Engineer: The target is a bacterial dienelactone hydrolase: MLRTTILAILFVAHSLTLSAEWITEQVPYQLNGTQFEGQLIYQASKQSLPAILMVPNWMGPTENATQKAKMIAQKGFAVFIADMYGIDIRPQNTQESAAAAGSVRADRPLMRARAQKAVDVLHQLADKHPINPDKTLSIGFCFGGGTVLELARSGTDSVQGVISFHGNLDTPNPSDAEQIKVPVLVLHGADDPYVPKAQIDDFFAEMQGAQVDFQFIAFGGAVHSFTNPEAQSEGARYHERSAKRSFAIMDDFAAEVLDL

The starting binder is a nanobody: EVKLVESGGGLVQPGGSLRLSCAASGSNFRFVLMGWYRQTPGKQRDLVADIADSGRTKYGDSVKGRFTISRDNTKNTVYLQMNSLKPEDTAVYYCYGYTMNGELYWGQGTQVTVSS

Computed backbone of the complex, before any changes:
């Protein structure tokens, strides 16, 4: 009895996906006589891309920020790195970073205005780039996390949501949370030694008291800067599992609030 | 209320040693940067040394090789070991610290006097 074995050759067509060309553009802008330089980053696309305003950590718009923006842009976003300090201020060490961030944080109206201006510039770039200004998320890291929370507290509706990664939570004006019109996501290192429990408790009281649509996710075993592969200190350190989880949660949040 | 409190100053002969301490009190948060400035009468404060949470240090040119800064993050305390002291090291030594929010704090100062 000869069994005729039909050898089905499964032709697996491996799609050779050519990486789309990187578009990287330095974008000068000004606000109230101060000159700024942001950076637009995306992979070339025939379709309009959802947009992300990315506010970097207190070192400002560095190569580390550019590499993080590229990782995010690979997910199918046009990423604009905000300049919160102006072109003449580029911190080179911890003391200069602390002084620069502290100066901006001491003037919350200025902090909010600079963040909003960066959103406006990102939206204006839609004239020349495949960017959808109606699908905009603002995200921030460390100092930038506090910045996007202040942007939300300004009552803006120019973005559809904000995400704070391992950032400062505090504000001198907690009643401004009543102005928040957009969903808020906080991705927090549970062991972050720079964000005391009282600051977390105050943040919950603020968000709940204003009935903000917010989510707060704490990653056990993660400290400050858990998304930064270059962070190696006891109190600010990369945590690969938490970083991957935080960006996966960002993807789900973006899909929901941007209708992707 | 956050306070920075210095200790360990005093009078010492040239070539001698002192160890300064500065403890943060009134908060459970950690400073991202702690260090020391010094001031002689009629002059601006000069950086002596600082140390980040990472352990990265910076020294003023006049103290390199003679002074060593260290910190204990669990005690929120910074130390300055001062060796081979010279009369020109005579000053008021101020502890300082930056928070992760970029808030700057100063201690009240401790006198170091180096004289024969």
């Amino acid at each position: 009895m000869l069994r005729t074995t039909i050898l089905a050759i499964l032709f697996v067509a491996h799609s050779l996906t050519l990486s789309a060309e990187w578009i990287t553009e330095q974008v000068p802008y000004q606000l109230n006589g101060t000159q700024f330089e942001g950076q637009l980053i995306y992979q070339a696309s025939k379709q309009s891309l959802p947009a992300i305003l990315m506010v970097p950590n207190w070192m400002g718009p560095t190569e580390n920020a550019t590499q993080k923006a590229k990782m995010i842009a690979q997910k199918g976003f046009a990423v604009f790195i905000a300049d919160m300090y102006g072109i003449d201020i580029r911190p080179q060490n911890t003391q200069e970073s602390a002084a620069a961030a502290g100066s901006v944080r001491a003037d919350r109206p200025l902090m909010r205005a600079r963040a909003q201006k960066a959103v406006d510039v990102l939206h204006q770039l839609a004239d020349k780039h495949p960017i959808n200004p109606d699908k905009t998320l603002s995200i921030g890291f460390c100092f930038g996390g506090g910045t996007v929370l202040e942007l939300a507290r300004s009552g803006t509706d120019s973005v559809q949501g904000v995400i704070s990664f391992h950032g400062n939570l505090d504000t001198p004006n907690p009643s401004d949370a009543e102005q928040i019109k957009v969903p808020v996501l906080v991705l927090h290192g549970a062991d972050d030694p720079y964000v005391p429990k009282a600051q977390i408790d105050d943040f919950f009281a603020e968000m709940q008291g204003a009935q903000v649509d917010f989510q707060f996710i704490a990653f056990g075993g993660a400290v400050h800067s858990f998304t930064n592969p270059e962070a190696q200190s006891e109190g600010a350190r990369y945590h690969e599992r938490s970083a991957k989880r935080s960006f996966a949660i960002m993807d789900d949040f973006a899909a929901e609030v941007l209708d992707l | 209320e956050v306070k920075l409190v210095e200790s360990g100053g005093g009078l010492v002969q040239p070539g001698g040693s002192l160890r300064l301490s500065c403890a943060a009190s009134g908060s459970n948060f950690r400073f991202v940067l702690m260090g020391w400035y010094r001031q002689t009468p009629g002059k601006q404060r000069d950086l002596v040394a600082d140390i980040a949470d990472s352990g990265r240090t910076k020294y003023g040119d006049s103290v390199k090789g003679r002074f060593t800064i260290s910190r204990d993050n669990t005690k929120n305390t910074v130390y300055l070991q001062m060796n081979s002291l010279k009369p020109e090291d005579t000053a008021v030594y101020y502890c300082y610290g930056y928070t992760m929010n970029g808030e700057l704090y100063w201690g009240q100062g401790t006198q170091v006097t180096v004289s024969s």

Numbering is sequential along each chain, without an antibody scheme. What is the site like?

Analyst: The target offers helical residues, including Thr94, Gln95, Ala98 and Arg105, and loops bearing Trp58, Asn168, Pro193, Tyr194, His224 and Glu234. The binder's CDR1 lies against Trp58, Thr94 and Gln95, and its Arg30 forms a salt bridge with target Glu234. CDR3 reaches target Ala98, Arg105, Tyr194 and His224. All structures and binding outcomes here are computed predictions, not measurements.

Engineer: Each step replaces binder residues in the best design so far. What does Gly102Leu in CDR3 do?

Analyst: It scores far below the start. The glycine only grazes target Trp58, Ala98 and Gly102, and with leucine there is no reliable pose. The gap is probably too narrow for that bulk.

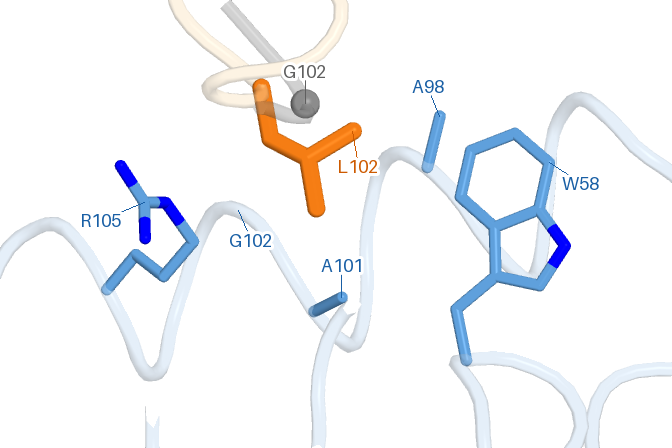
Gly102Leu near target Trp58, Ala98 and Arg105, with the old side chain gray, the new one orange and target residues blue. These views use one predicted model apiece and draw its polar contacts as dashes; a bond that most other predictions lack is treated as absent in the text.

Engineer: And Arg56Asn in CDR2?

Analyst: That is a predicted gain, and it carries forward. Neither side chain touches the target consistently. Elsewhere, binder Asn101 gains a hydrogen bond to target Asp170, and binder Tyr98 leaves target Gln95. The contacts offer no clear explanation.

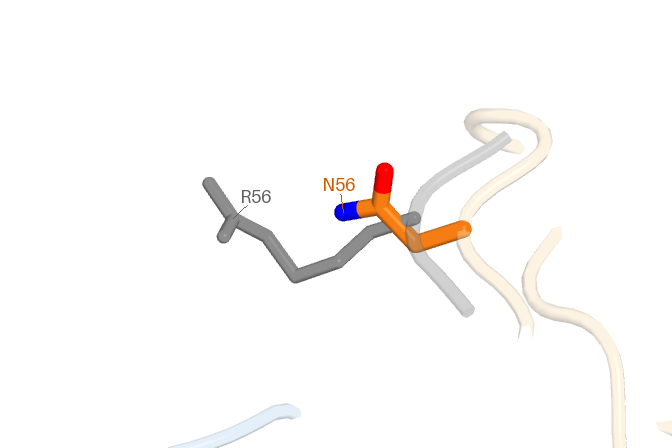
Arg56Asn, with no target residue close enough to draw.

Engineer: What about Asp50Thr in CDR2 with Asn101Phe in CDR3?

Analyst: The pair scores above the best design so far, and both stay. Position 50 just brushes target Gln95 either way. Asn101 hydrogen-bonds to target Asn168 and Asp170, whereas phenylalanine packs against target Arg105, Cys142, Gly167, Asn168, Tyr194, Val195 and His224, with a backbone hydrogen bond to Arg105. The ring appears to fill a pocket, though this step cannot separate the replacements.

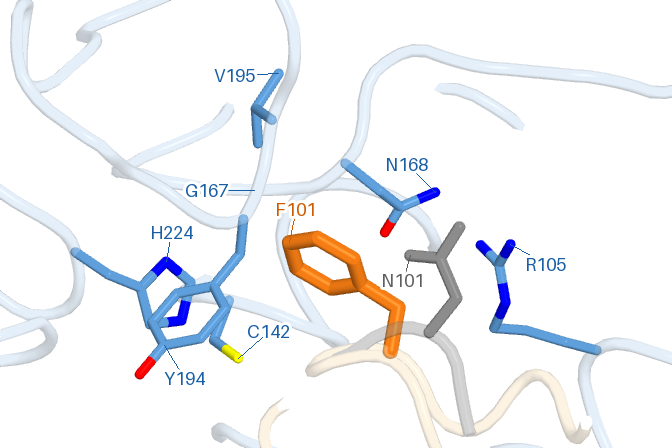
Asn101Phe among target Arg105, Cys142, Asn168, Tyr194, Val195 and His224.

Engineer: How do Phe31Tyr in CDR1 and Tyr98Val in CDR3 fare?

Analyst: They give a predicted loss. Either ring at 31 only skims target Tyr194. Binder Tyr98 rests on target Ala98 and Ala99, while the shorter valine hardly reaches Ala98. Losing that cover may matter, but either replacement could be responsible.

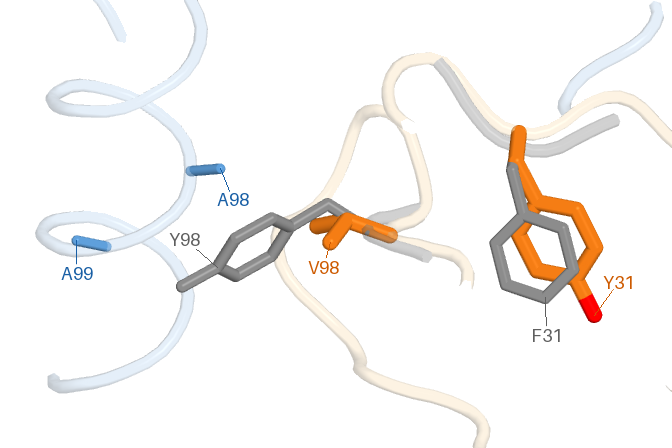
Tyr98Val and Phe31Tyr, with target Ala98 and Ala99.

Engineer: Suppose Phe101Asn puts the asparagine back?

Analyst: It scores below the best design so far. Asparagine hydrogen-bonds to target Asp170 but gives up the ring's contacts with target Cys142, Gly167, Tyr194, Val195 and His224. This isolates position 101, and suggests that filling the pocket is worth more than that polar bond.

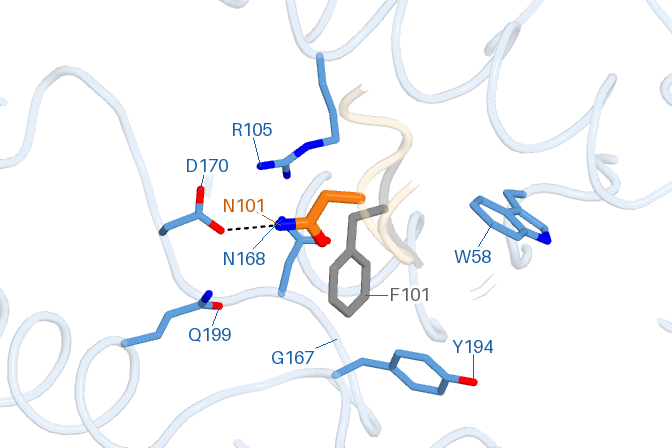
Phe101Asn near target Arg105, Asn168, Asp170 and Tyr194.

Engineer: What happens with Gly102Ala?

Analyst: A predicted loss. The new methyl group meets target Trp58 and Ala101, where glycine makes only glancing contact. However, binder Arg30 loses its backbone hydrogen bond with target Pro193, and binder Phe101 stops packing against target Arg105. In this setting, even a methyl may shift the fit.

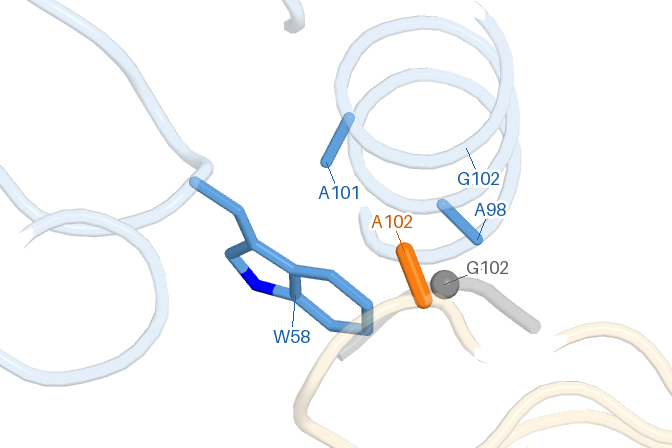
Gly102Ala beside target Trp58, Ala98, Ala101 and Gly102.

Engineer: And Ser54Tyr in CDR2 with Glu103Ile in CDR3?

Analyst: Together they score below the best design so far. Tyrosine rests on target Ser233, which serine only grazes, and hydrogen-bonds to target Thr94. Isoleucine removes a like charge near target Asp170 and brushes target Arg105. Both look helpful, so apart from binder Val32 leaving target Tyr194, the contacts do little to explain the loss.

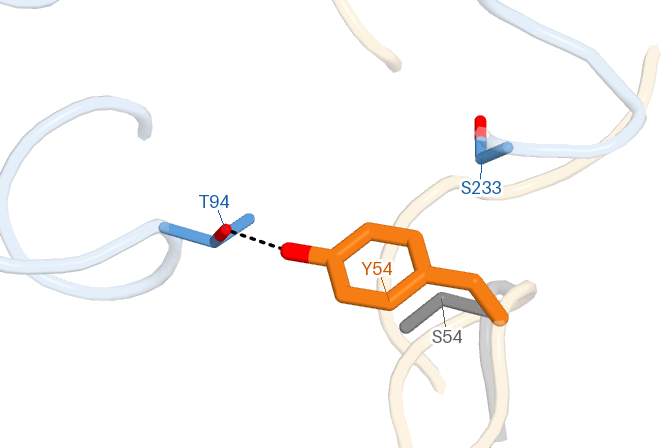
Ser54Tyr with target Thr94 and Ser233.

Engineer: What comes of Asn28Phe in CDR1 with Gly102Glu?

Analyst: The predicted loss is large. Asn28 originally sits at the edge of target Pro193 and Pro196, and the variant has no dependable pose. A long, charged side chain at 102 plausibly crowds the target helix, as leucine may, but Phe28 could contribute.

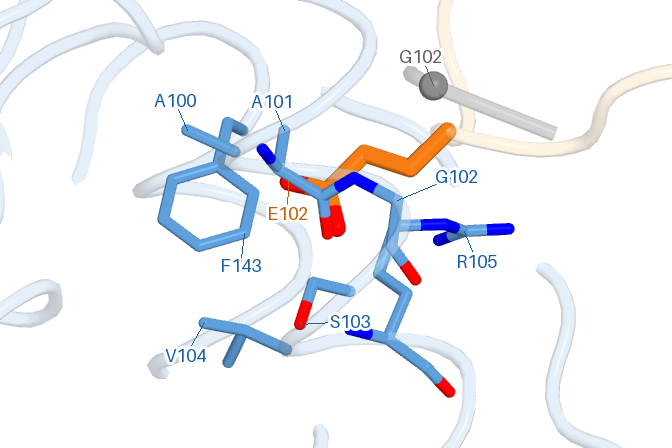
Gly102Glu near target Ala101, Arg105 and Phe143, with the variant laid onto the earlier design's pose.

Engineer: How does Met100Pro in CDR3 compare?

Analyst: It scores above the best design so far and is kept. Methionine touches target Trp58, Cys142, Tyr194 and His224, and proline retains only Tyr194 and His224. Binder Leu33 and Ala52 settle against target Thr94, while binder Glu103 takes over from Phe101 against target Arg105. Proline restricts the backbone, so it may hold the loop in a suitable shape.

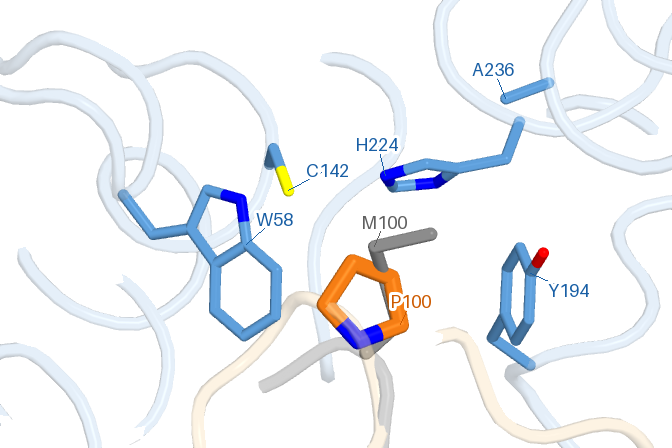
Met100Pro near target Trp58, Cys142, Tyr194 and His224.

Engineer: What about Tyr98Arg with Phe101Leu?

Analyst: That combination brings a predicted loss. Arginine still lies on target Ala98. Leucine keeps most of the pocket and adds a backbone hydrogen bond to target Asn168, but misses target Val195. Binder Glu103 also loses its salt bridge with target Arg105. Poorer pocket filling or the new charge could be the cause.

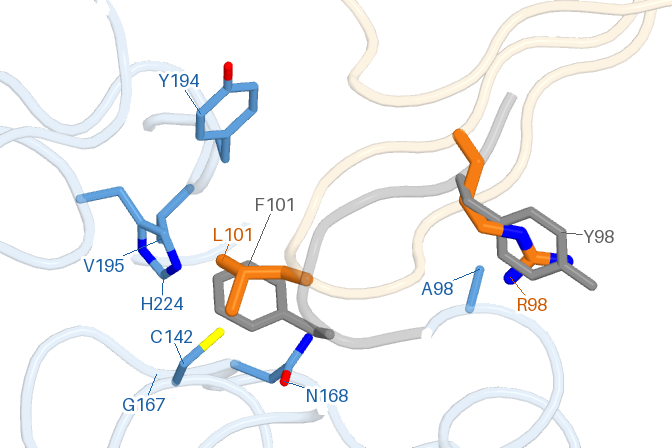
Phe101Leu and Tyr98Arg, with target Ala98, Cys142, Asn168, Tyr194, Val195 and His224.

Engineer: And Asn28Pro with Thr99Ile in CDR3?

Analyst: They score far below the best design so far. Asn28 and Thr99 only graze target Pro193 and Trp58, respectively, yet the variant cannot be placed with confidence. Either replacement might distort its loop, but the contacts do not say which.

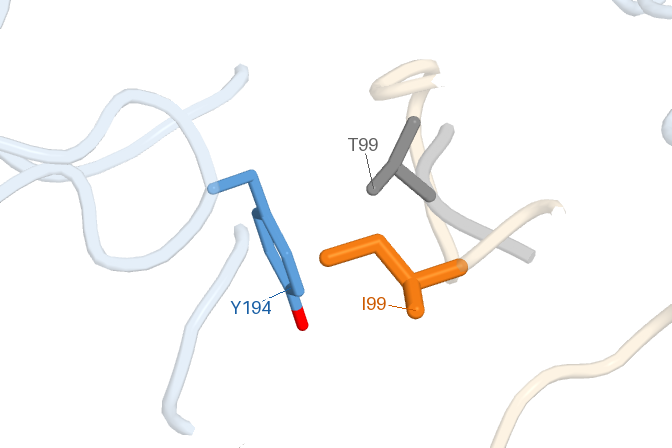
Thr99Ile beside target Tyr194.

Engineer: What do Thr50Asp and Gly102Ala do together?

Analyst: They yield a predicted gain, and both carry forward. Aspartate hydrogen-bonds to target Gln95, as threonine does by now. Alanine again meets target Trp58 and Ala101, while the backbone hydrogen bond of binder Arg30 moves from target Pro193 to Tyr194. Since alanine alone gives a loss earlier, its value may depend on Pro100 or Asp50, or the aspartate may supply the gain.

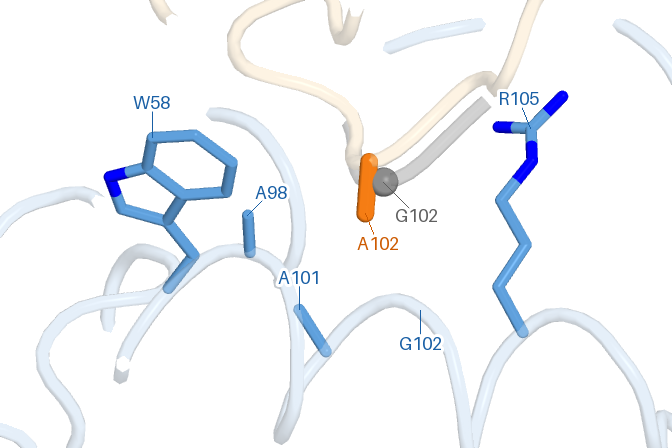
Gly102Ala among target Trp58, Ala98, Ala101 and Arg105.

Engineer: Does Lys58Glu in CDR2 change anything?

Analyst: It scores about level with the best design so far and is not kept. Both side chains lie against the neutral target Gln95, so the sign of the charge seems unimportant here.

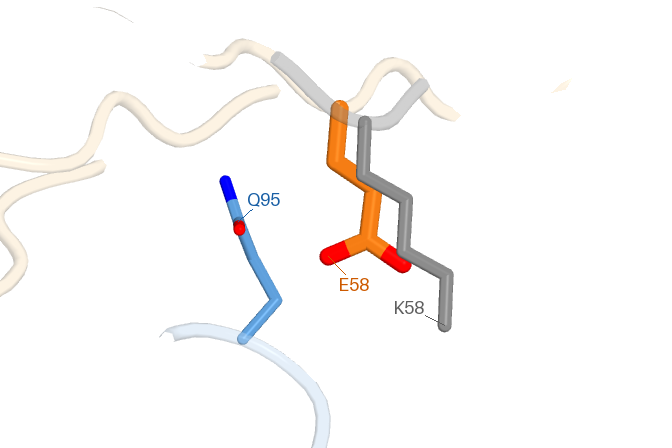
Lys58Glu next to target Gln95.

Engineer: And Phe29His in CDR1?

Analyst: The prediction is essentially unchanged, so phenylalanine stays. It covers target Pro193 and Tyr194, whereas histidine covers Tyr194 and Pro196. Binder Arg30 moves onto Pro193, perhaps compensating.

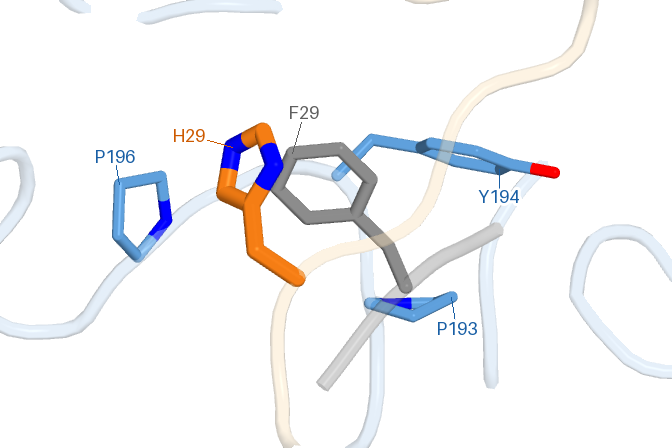
Phe29His with target Pro193, Tyr194 and Pro196, the old binder laid onto the new pose.

Engineer: What about Phe29Thr with Thr57Ala in CDR2?

Analyst: Neither a gain nor a loss is predicted, and the pair is dropped. Threonine at 29 only skims target Pro193, Tyr194 and Pro196, and binder Arg30 again packs there instead. Position 57 hardly reaches target Gln95 in either form. A ring at 29 appears dispensable.

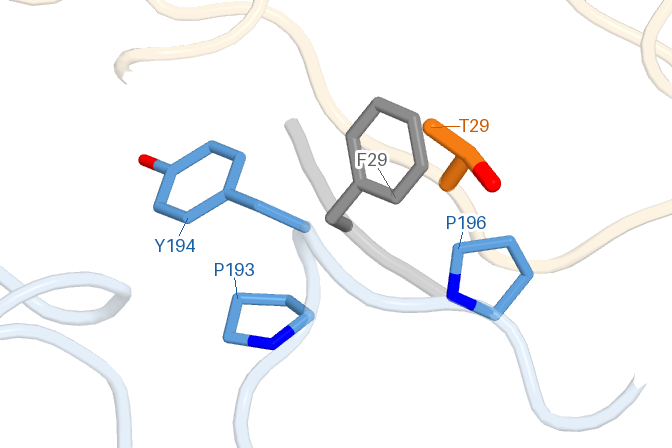
Phe29Thr with target Pro193, Tyr194 and Pro196, the old binder laid onto the new pose.

Engineer: How does Leu33Arg in CDR1 fare?

Analyst: It produces a large predicted loss. Leucine packs against target Gln95, but arginine only brushes target Thr94. Binder Ala52, Asn56 and Lys58 also lose their hold on those residues. A long, charged side chain seems to disrupt the whole patch.

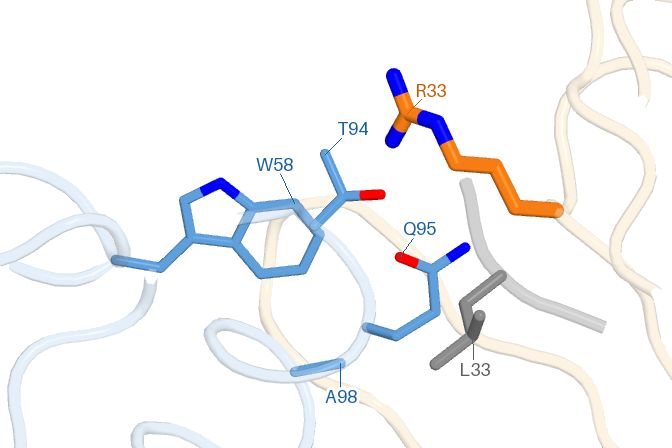
Leu33Arg near target Trp58, Thr94, Gln95 and Ala98.

Engineer: Which design is best overall?

Analyst: The one carrying Arg56Asn, Met100Pro, Asn101Phe and Gly102Ala, with position 50 back at aspartate. It scores far above the start, and its predicted interface is confident: EVKLVESGGGLVQPGGSLRLSCAASGSNFRFVLMGWYRQTPGKQRDLVADIADSGNTKYGDSVKGRFTISRDNTKNTVYLQMNSLKPEDTAVYYCYGYTPFAELYWGQGTQVTVSS

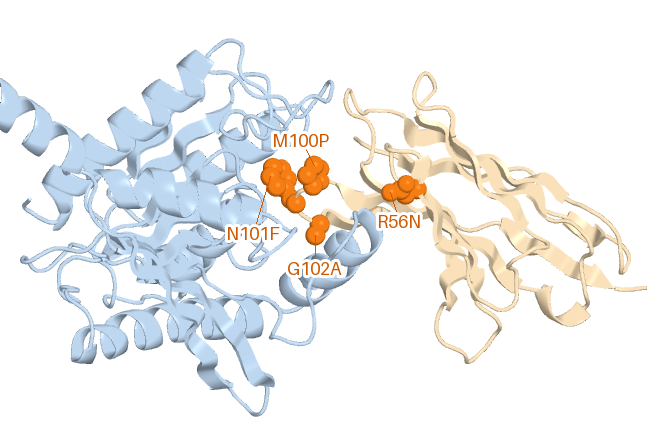
The final complex, with the target pale blue, the binder pale orange and side chains that differ from the start as orange spheres.

Engineer: What does this target want from a binder?

Analyst: The predictions favor an aromatic ring at binder position 101, filling the pocket lined by target Cys142, Gly167, Asn168, Tyr194, Val195 and His224. Beside it, they favor proline at 100 and a small residue at 102, where alanine's merit depends on context. On the helical side, they favor nonpolar Leu33 against target Gln95, and asparagine over arginine at 56.

The modelled interface also keeps binder Arg30 paired with target Glu234, Val32 against target Trp58 and Thr94, Tyr98 on target Ala98 and Glu103 against target Arg105, though none is tested alone. Binder positions 29, 57 and 58 tolerate the replacements tried. The predictions argue against bulk at 102, arginine at 33 and asparagine at 101, and, less certainly because they come in pairs, against the replacements tried at 28, 98 and 99.